Student: What chemical problem does this site pose?

Tutor: The target is a DUF6385 domain-containing protein from Paenibacillus. Its site is mostly loop, with hydrophobic side chains lying among polar and charged ones, so a binder has to cover greasy patches while accommodating nearby charges and backbone groups. Every structure and outcome here is computed, with no binding measured.

Student: The target sequence is: MSKKTRHCLRKGRSCLPPRCKKNGESKKPCGSNRKPASPFFSEQVFADISTTDDFIALPPQDTSNKSVYSYAVVNKGSEPVLAQVEIGPNGRDYTIDVEEVVPTGATAVVVPARFQRFTRLLVRSLNVGKPTGVTVYFQSQRAR

The starting nanobody, our first parent sequence, is: EVQLVESGGGLVQAGGSLRLSCVASGINASLKYAAWYRQPPGNERDWVATIINSNPDYADSVKGRFTVSRDNAKNTLYLQMNSLEPEDTATYYCWDMQKEIWGQGTLVTVSS

In silico complex, binder last:
């Protein structure tokens, strides 16, 4: 836009965005274009998870009304963590979609590679008897 | 095997309070990583609250009104529900995050 972006142009032309200059015969009336609904941001935080040798399954997320979403796994502890993203159609039946090892001191962002209505994150200690402390964020934007 | 049994549901007027309990029983029963869910009539199950070790977390719709706690000696998870609204009407379920098992649910009905 005006910062680095001018509304366009170039060479001394006006850079005002086009207004509804024509009320096309085939198009909706110019004034009917309400701004698209703003994305609605939401966040769930699962703080201070102490991992165990068994997976801890975090609550499922229903993604049917979310346009963008991802998990962040923040490993501030002293051992690596194994994170799995599962997906499924009904909140009961799941398949593994993405798996990642998050080293000590690292943050990994993981997101389902394939779409299904429900997704969940599972975490466990990578190495037997070697727990770590992690915090997990689930962040999303709701479509209108 | 491990079993979860919820109790404490019932009919309450808007603005009222209820305390739900979830008792875990069986060998190696534990509610160290546990959650409360609810299923409104005709809808899917929604997450309500989680307790991870001693750290509770809540859905936005219940923050400030609901409190989750655990009594380790009794293997019991609690959900204290205050300032209840008709929208809180649901069957409430306890869930063990490690064993991935549900209780049978307890019905809460909030009348206006």
């Amino acid at each position: 836009m005006s910062k680095k972006t001018r509304h366009c142009l170039r060479k001394g032309r006006s850079c005002l965005p086009p207004r509804c200059k024509k009320n096309g015969e085939s198009k909706k009336p110019c004034g009917s274009n309400r701004k698209p609904a703003s994305p609605f941001f939401s966040e769930q935080v699962f703080a201070d998870i102490s991992t165990t040798d068994d997976f801890i399954a975090l609550p499922p997320q229903d993604t049917s009304n979310k346009s963008v979403y991802s998990y962040a796994v923040v490993n501030k502890g002293s051992e690596p963590v194994l994170a799995q993203v599962e997906i499924g159609p009904n909140g009961r039946d799941y398949t593994i979609d993405v798996e990642e090892v998050v080293p000590t001191g690292a943050t990994a962002v993981v997101v389902p590679a394939r779409f299904q209505r429900f997704t969940r994150l599972l975490v466990r200690s990578l190495n037997v008897g070697k727990p770590t402390g992690v915090t997990v964020y689930f962040q999303s934007q709701r479509a209108r | 095997e491990v079993q979860l049994v919820e109790s404490g549901g019932g009919l309450v007027q808007a603005g009222g309070s209820l305390r739900l309990s979830c008792v875990a029983s069986g060998i190696n029963a534990s509610l160290k990583y546990a959650a409360w869910y609810r299923q409104p009539p005709g809808n899917e199950r929604d997450w309500v609250a989680t307790i991870i070790n001693s750290n509770p977390d809540y859905a936005d719709s219940v923050k400030g009104r609901f409190t989750v706690s655990r009594d380790n000696a009794k293997n019991t998870l609690y959900l204290q529900m205050n300032s209840l609204e008709p929208e809180d009407t649901a069957t409430y379920y306890c869930w063990d995050m490690q064993k991935e098992i549900w209780g049978q649910g307890t019905l809460v009905t909030v009348s206006s």

Numbering runs sequentially along each chain, without an antibody scheme. What does p.Met97Phe do in the binder's CDR3?

Tutor: Predicted binding is weaker. The binder's Met97 rests against the target's Ile56 and Pro59, and its backbone hydrogen-bonds to that of Ala57. Phenylalanine yields no reliable pose. A rigid ring may fit poorly where a flexible chain lies comfortably.

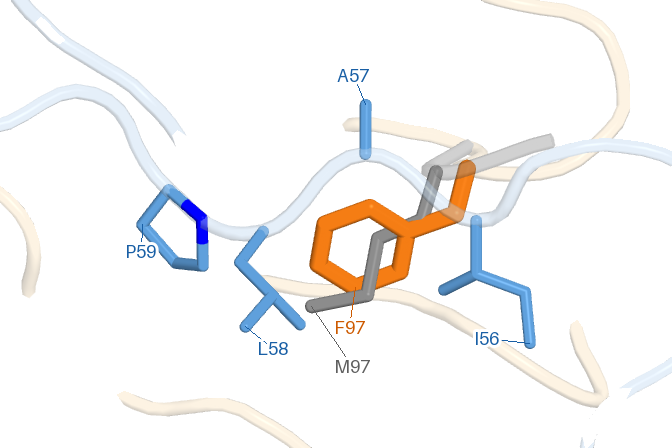
The p.Met97Phe variant is laid onto the parent pose near Ile56, Ala57 and Pro59, with the old side chain gray, the new one orange and target residues blue. These views use one predicted model apiece and draw its polar contacts as dashes; the description keeps to bonds found in a majority of the models.

Student: And p.Glu100Gln, further along CDR3?

Tutor: It scores level with the parent sequence. The salt bridge to the target's Arg120 becomes a hydrogen bond, and contact with Ala57 remains. Although the binder's Trp47 and Gln98 also lose contacts, the charge seems dispensable.

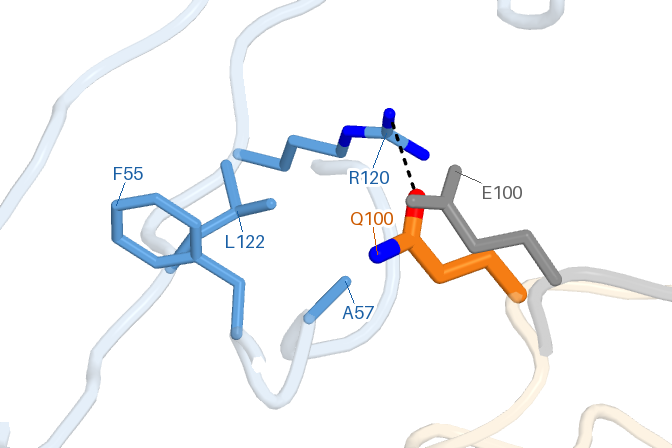
The edit p.Glu100Gln is shown with the target's Ala57 and Arg120.

Student: What about p.Gln98Lys, in the same loop?

Tutor: This scores below the parent sequence. The binder's Gln98 hydrogen-bonds to the target's Thr52 and leans on Ile56, whereas the lysine variant cannot be placed with confidence. An amide both donates and accepts hydrogen bonds; lysine's charged tip only donates, which may matter here.

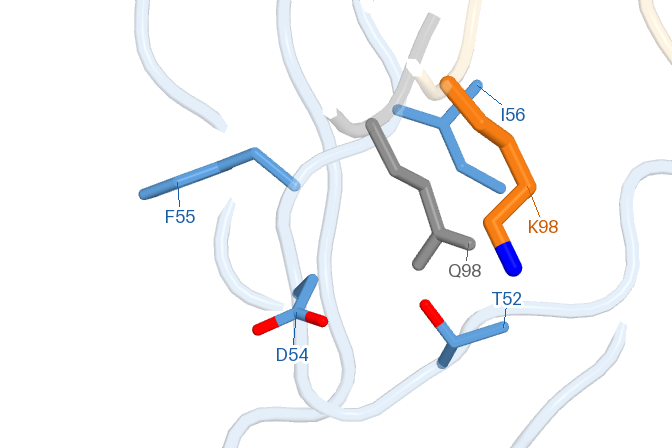
The edit p.Gln98Lys appears beside the target's Thr52 and Ile56.

Student: How does p.Met97Glu fare?

Tutor: Predicted binding is much weaker, and no dependable pose emerges. Glutamate would put a charge where methionine meets the target's Ile56 and Pro59. Stripping water from a carboxylate against those nonpolar side chains is probably costly.

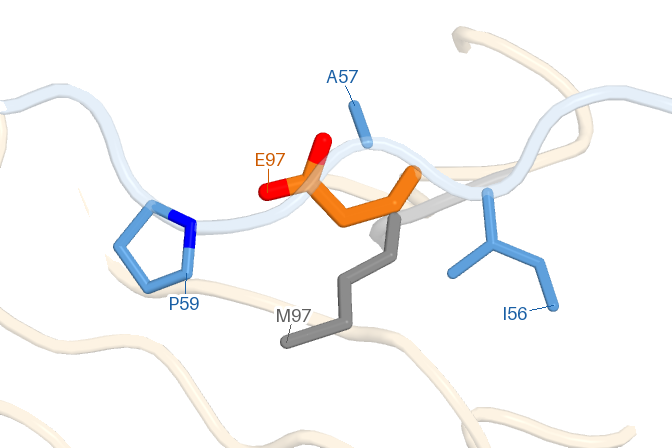
The edit p.Met97Glu is shown among the target's Ile56, Ala57 and Pro59.

Student: Moving to CDR2, what happens with p.Asn53Tyr?

Tutor: It scores far below the parent sequence. The binder's Asn53 only grazes the target's Asp48 and Ser50, yet tyrosine leaves the pose uncertain. Such light contacts don't explain the loss, though bulk or altered loop shape might.

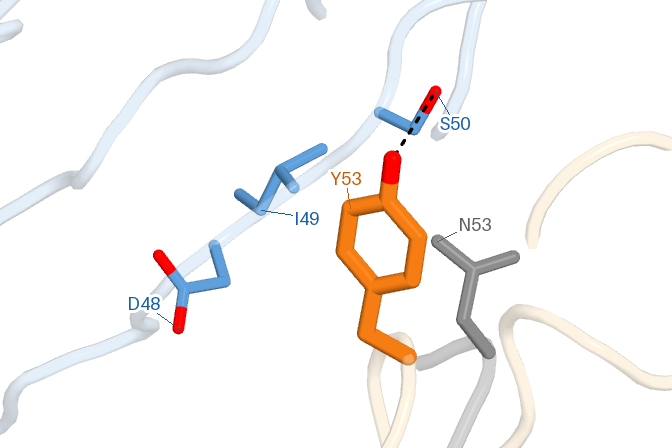
The edit p.Asn53Tyr is drawn near the target's Asp48 and Ser50.

Student: And reversing a CDR2 charge with p.Asp57Arg?

Tutor: Predicted binding is essentially unchanged. The binder's Asp57 just brushes the target's Val45, while arginine hydrogen-bonds to that residue's backbone. The added bond brings no clear benefit, so the parent sequence stays.

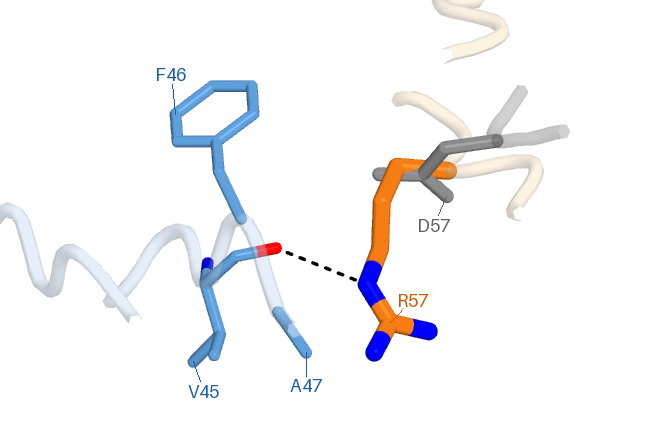
The edit p.Asp57Arg is shown with the target's Val45 and Phe46.

Student: What does p.Ile52Trp do, also in CDR2?

Tutor: It makes predicted binding much weaker. The binder's Ile52 nestles against the target's Phe46 and Ile49, and with tryptophan there is no trustworthy pose. Both side chains are hydrophobic, so the indole is probably too large or the wrong shape.

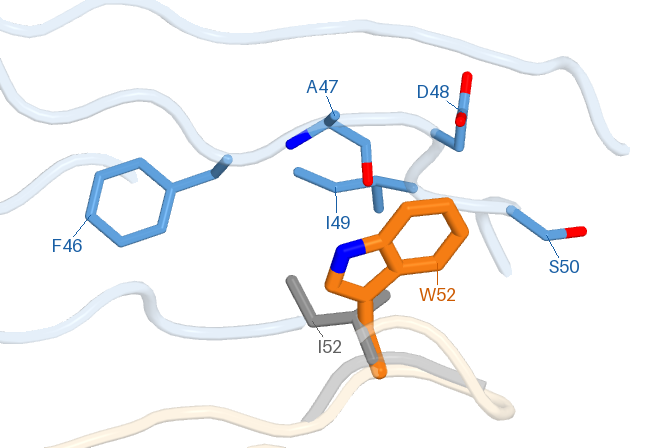
The p.Ile52Trp variant is laid onto the parent pose near the target's Phe46 and Ile49.

Student: Back in CDR3, how about p.Gln98Asp?

Tutor: The variant scores below the parent sequence and has no convincing pose. Being shorter, aspartate may not reach the target's Thr52 and Ile56 as glutamine does, and it brings negative charge near Asp54. Neither charge has suited this position.

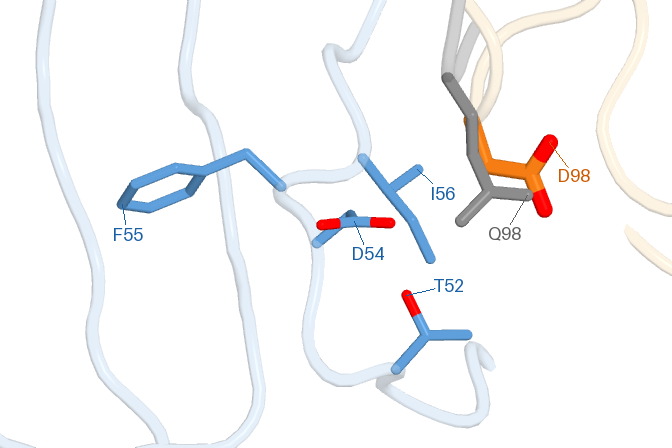
The edit p.Gln98Asp is drawn with the target's Thr52, Asp54 and Ile56.

Student: What comes of p.Glu100Tyr?

Tutor: Predicted binding stays about the same. Tyrosine gives up the salt bridge to the target's Arg120, keeps contact with Ala57, adds packing on Phe55 and Leu122, and hydrogen-bonds to the Phe55 backbone. Meanwhile, the binder's Gln98 loses its bond to Thr52, and the binder's Glu44 approaches the like-charged target residue Asp62. Gains and losses may cancel.

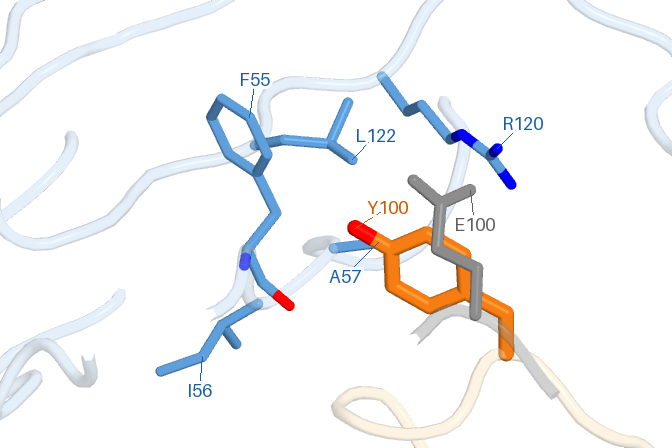
The edit p.Glu100Tyr is shown with the target's Phe55, Ala57, Arg120 and Leu122.

Student: And p.Asp57Asn, in CDR2?

Tutor: Predicted binding is much stronger, and this becomes the parent sequence. Where aspartate skimmed the target's Val45, asparagine settles against Phe46. The two side chains are nearly the same size, which suggests that a neutral group lies more easily against this ring. Arginine, which only reversed the charge, gave no such gain.

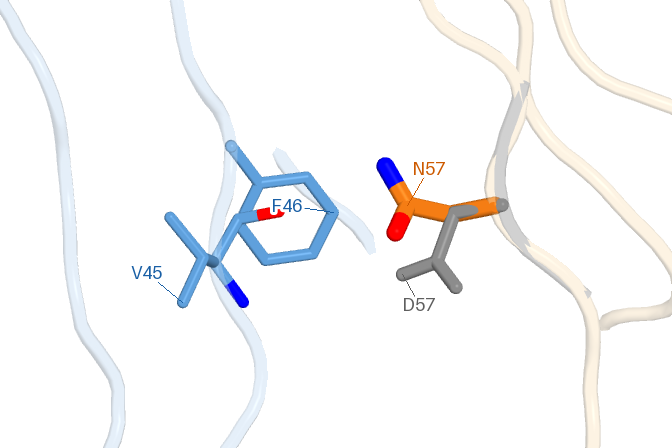
For p.Asp57Asn, the old binder is laid onto the new pose beside the target's Val45 and Phe46.

Student: With Asn57 in the binder, what does p.Ile52Arg do?

Tutor: It falls far below the parent sequence, with no credible pose. A long, charged side chain replaces the isoleucine that touches the target's Phe46 and Ile49, and this greasy patch presumably offers little to repay its loss of water.

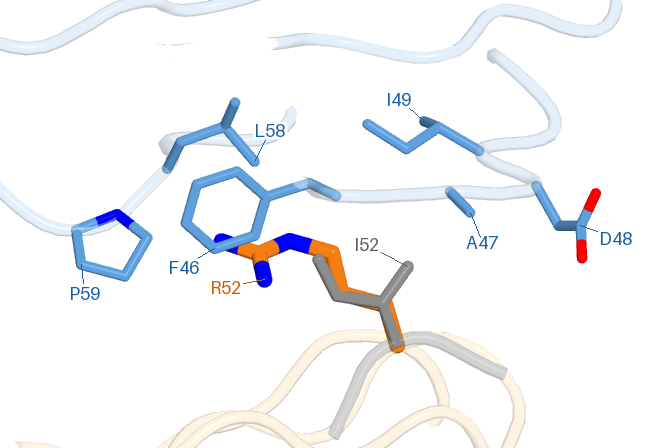
The p.Ile52Arg variant is laid onto the parent pose near the target's Phe46, Ile49 and Leu58.

Student: How does p.Gln98Trp compare?

Tutor: Predicted binding is much weaker, and the pose is unresolved. Tryptophan could in principle cover the target's Ile56, but its bulky ring is unlikely to reproduce glutamine's bond to Thr52. Together with lysine and aspartate, it suggests a need for glutamine's particular reach and neutral amide.

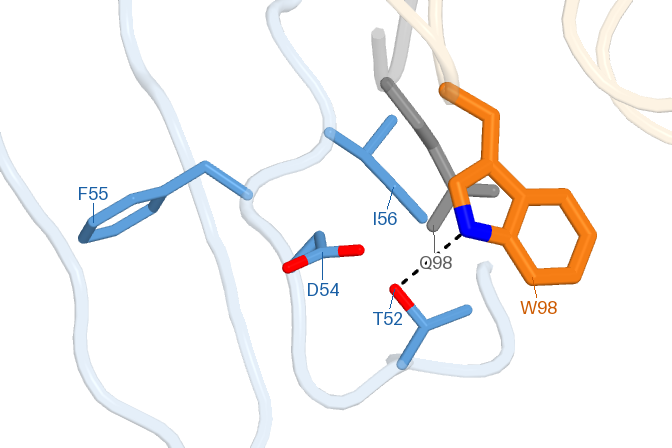
The edit p.Gln98Trp appears with the target's Thr52, Asp54 and Ile56.

Student: What about p.Met97Phe on the present parent sequence?

Tutor: It scores far below that parent. The binder's Met97 now touches the target's Ile56 and Leu58, retaining the backbone bond to Ala57. Phenylalanine again gives no reliable pose, so hydrophobicity alone seems insufficient.

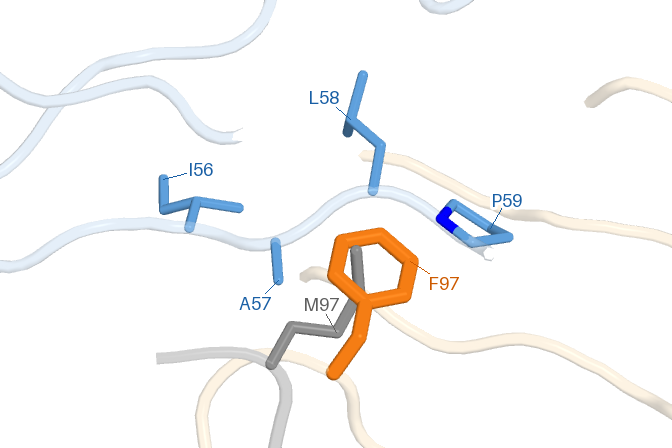
The edit p.Met97Phe is shown with the target's Ile56, Ala57 and Leu58.

Student: And the smaller side chain of p.Ile52Val?

Tutor: Predicted binding is weaker. Valine keeps isoleucine's contact with the target's Ile49 but loses the one with Phe46. With one carbon fewer, it apparently cannot span the patch.

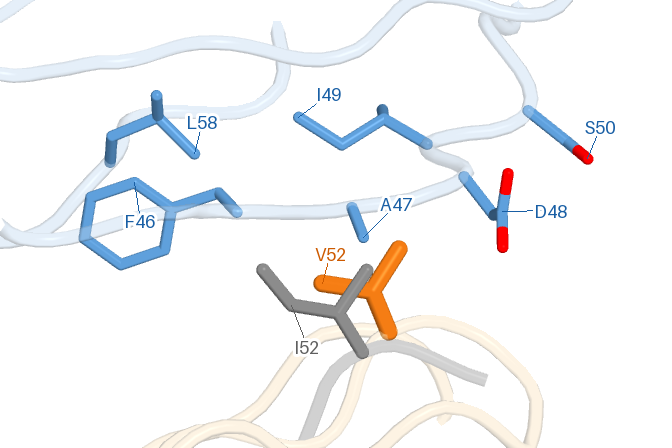
The edit p.Ile52Val is drawn near the target's Phe46 and Ile49.

Student: What about the isomeric edit, p.Ile52Leu?

Tutor: It scores above the parent sequence and is carried forward. Leucine still touches the target's Phe46 and Ile49, but the pose shifts. The binder's Asn57 gains a hydrogen bond to the target's Val45 backbone, and the binder's Gln98 gains one to the Asp54 backbone. Branching one carbon further out may let the whole nanobody seat better.

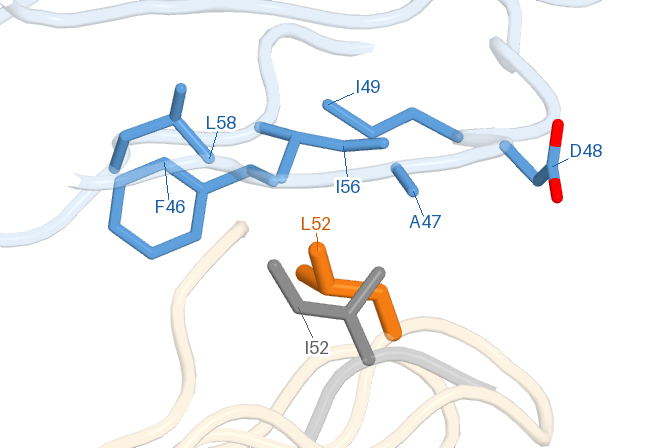
The edit p.Ile52Leu is shown with the target's Phe46, Ile49 and Leu58.

Student: Nearby in CDR2, what does p.Thr50Asn do?

Tutor: Predicted binding is stronger, making this the new parent sequence. The binder's Thr50 rested on the target's Pro59, whereas asparagine only grazes Phe46 and Pro59. The bond from the binder's Asn57 to the target's Val45 backbone also disappears. These contacts don't account for the gain.

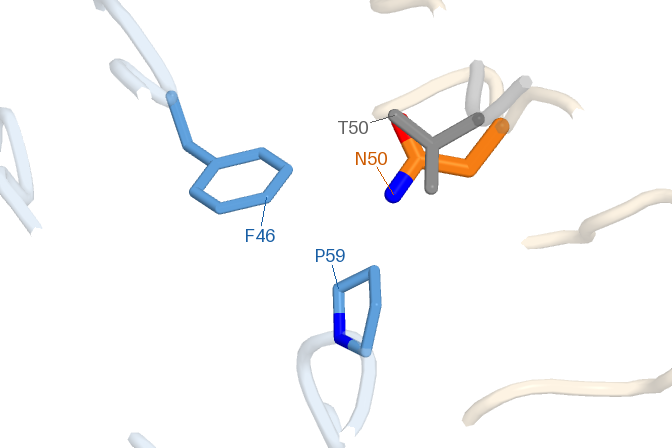
The edit p.Thr50Asn appears beside the target's Phe46 and Pro59.

Student: How does p.Asn57Glu turn out?

Tutor: It scores below the parent sequence. Glutamate touches the target's Phe46 as asparagine does, but two binder framework residues lose contacts: Tyr37 with the target's Pro60, and Trp47 with Phe46. As with the original aspartate, negative charge here seems unfavorable.

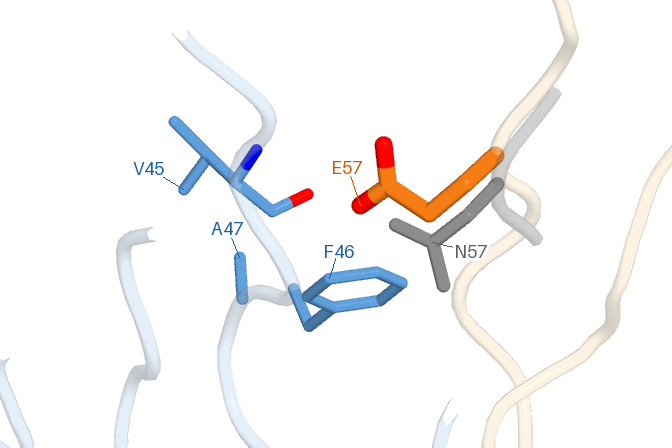
The edit p.Asn57Glu is drawn with the target's Val45, Phe46 and Ala47.

Student: And p.Asn57Phe?

Tutor: Predicted binding hardly changes, so asparagine stays. Phenylalanine keeps the contact with the target's Phe46 and adds Ala47, while the binder's Asn55 loses its hydrogen bond to the Ala47 backbone. Two very different uncharged residues performing alike suggests that neutrality matters more here than size.

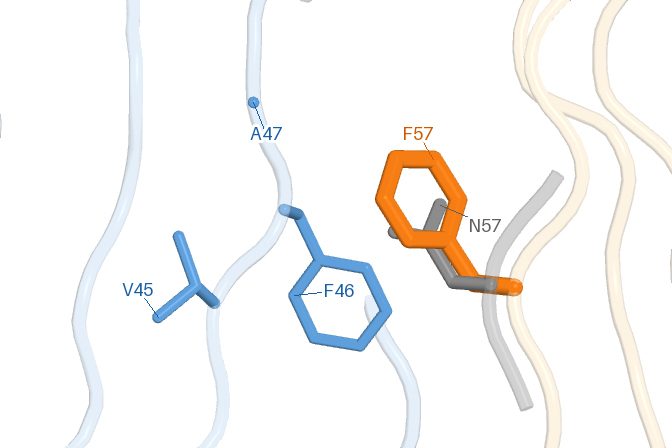
The edit p.Asn57Phe is shown near the target's Phe46 and Ala47.

Student: Which design is best overall?

Tutor: The one combining p.Asp57Asn, p.Ile52Leu and p.Thr50Asn, all in CDR2. Its predicted binding is much stronger than at the start, and its interface is modelled with confidence.

Its sequence is: EVQLVESGGGLVQAGGSLRLSCVASGINASLKYAAWYRQPPGNERDWVANILNSNPNYADSVKGRFTVSRDNAKNTLYLQMNSLEPEDTATYYCWDMQKEIWGQGTLVTVSS

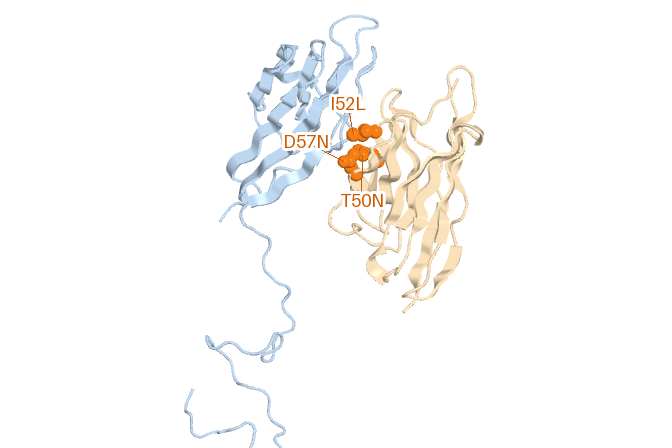
The final complex shows the target in pale blue and the binder in pale orange, with side chains that differ from the start as orange spheres.

Student: So what does this target want from a binder?

Tutor: The predictions favor closely fitted hydrophobic side chains at binder positions 52 and 97. Leu52 covers the target's Phe46, Ile49 and Leu58, while flexible Met97 lies on Ile56 and Leu58 and pairs its backbone with Ala57. They also favor glutamine at binder position 98, bonding to the target's Thr52 and the Asp54 backbone, an uncharged residue at 57 against Phe46, and asparagine over threonine at 50.

The binder's Tyr33, Tyr37, Trp47 and Asn55 add contacts, and its Glu44 forms a salt bridge with the target's Arg92, though no trial varies these. Binder position 100 is tolerant, accepting glutamine or tyrosine in place of the glutamate that pairs with the target's Arg120.

On the binder, the predictions argue against large rings at 52, 53, 97 and 98, and against shortening 52 to valine. They also disfavor arginine at 52, either charge at 98, and acidic side chains at 57 and 97.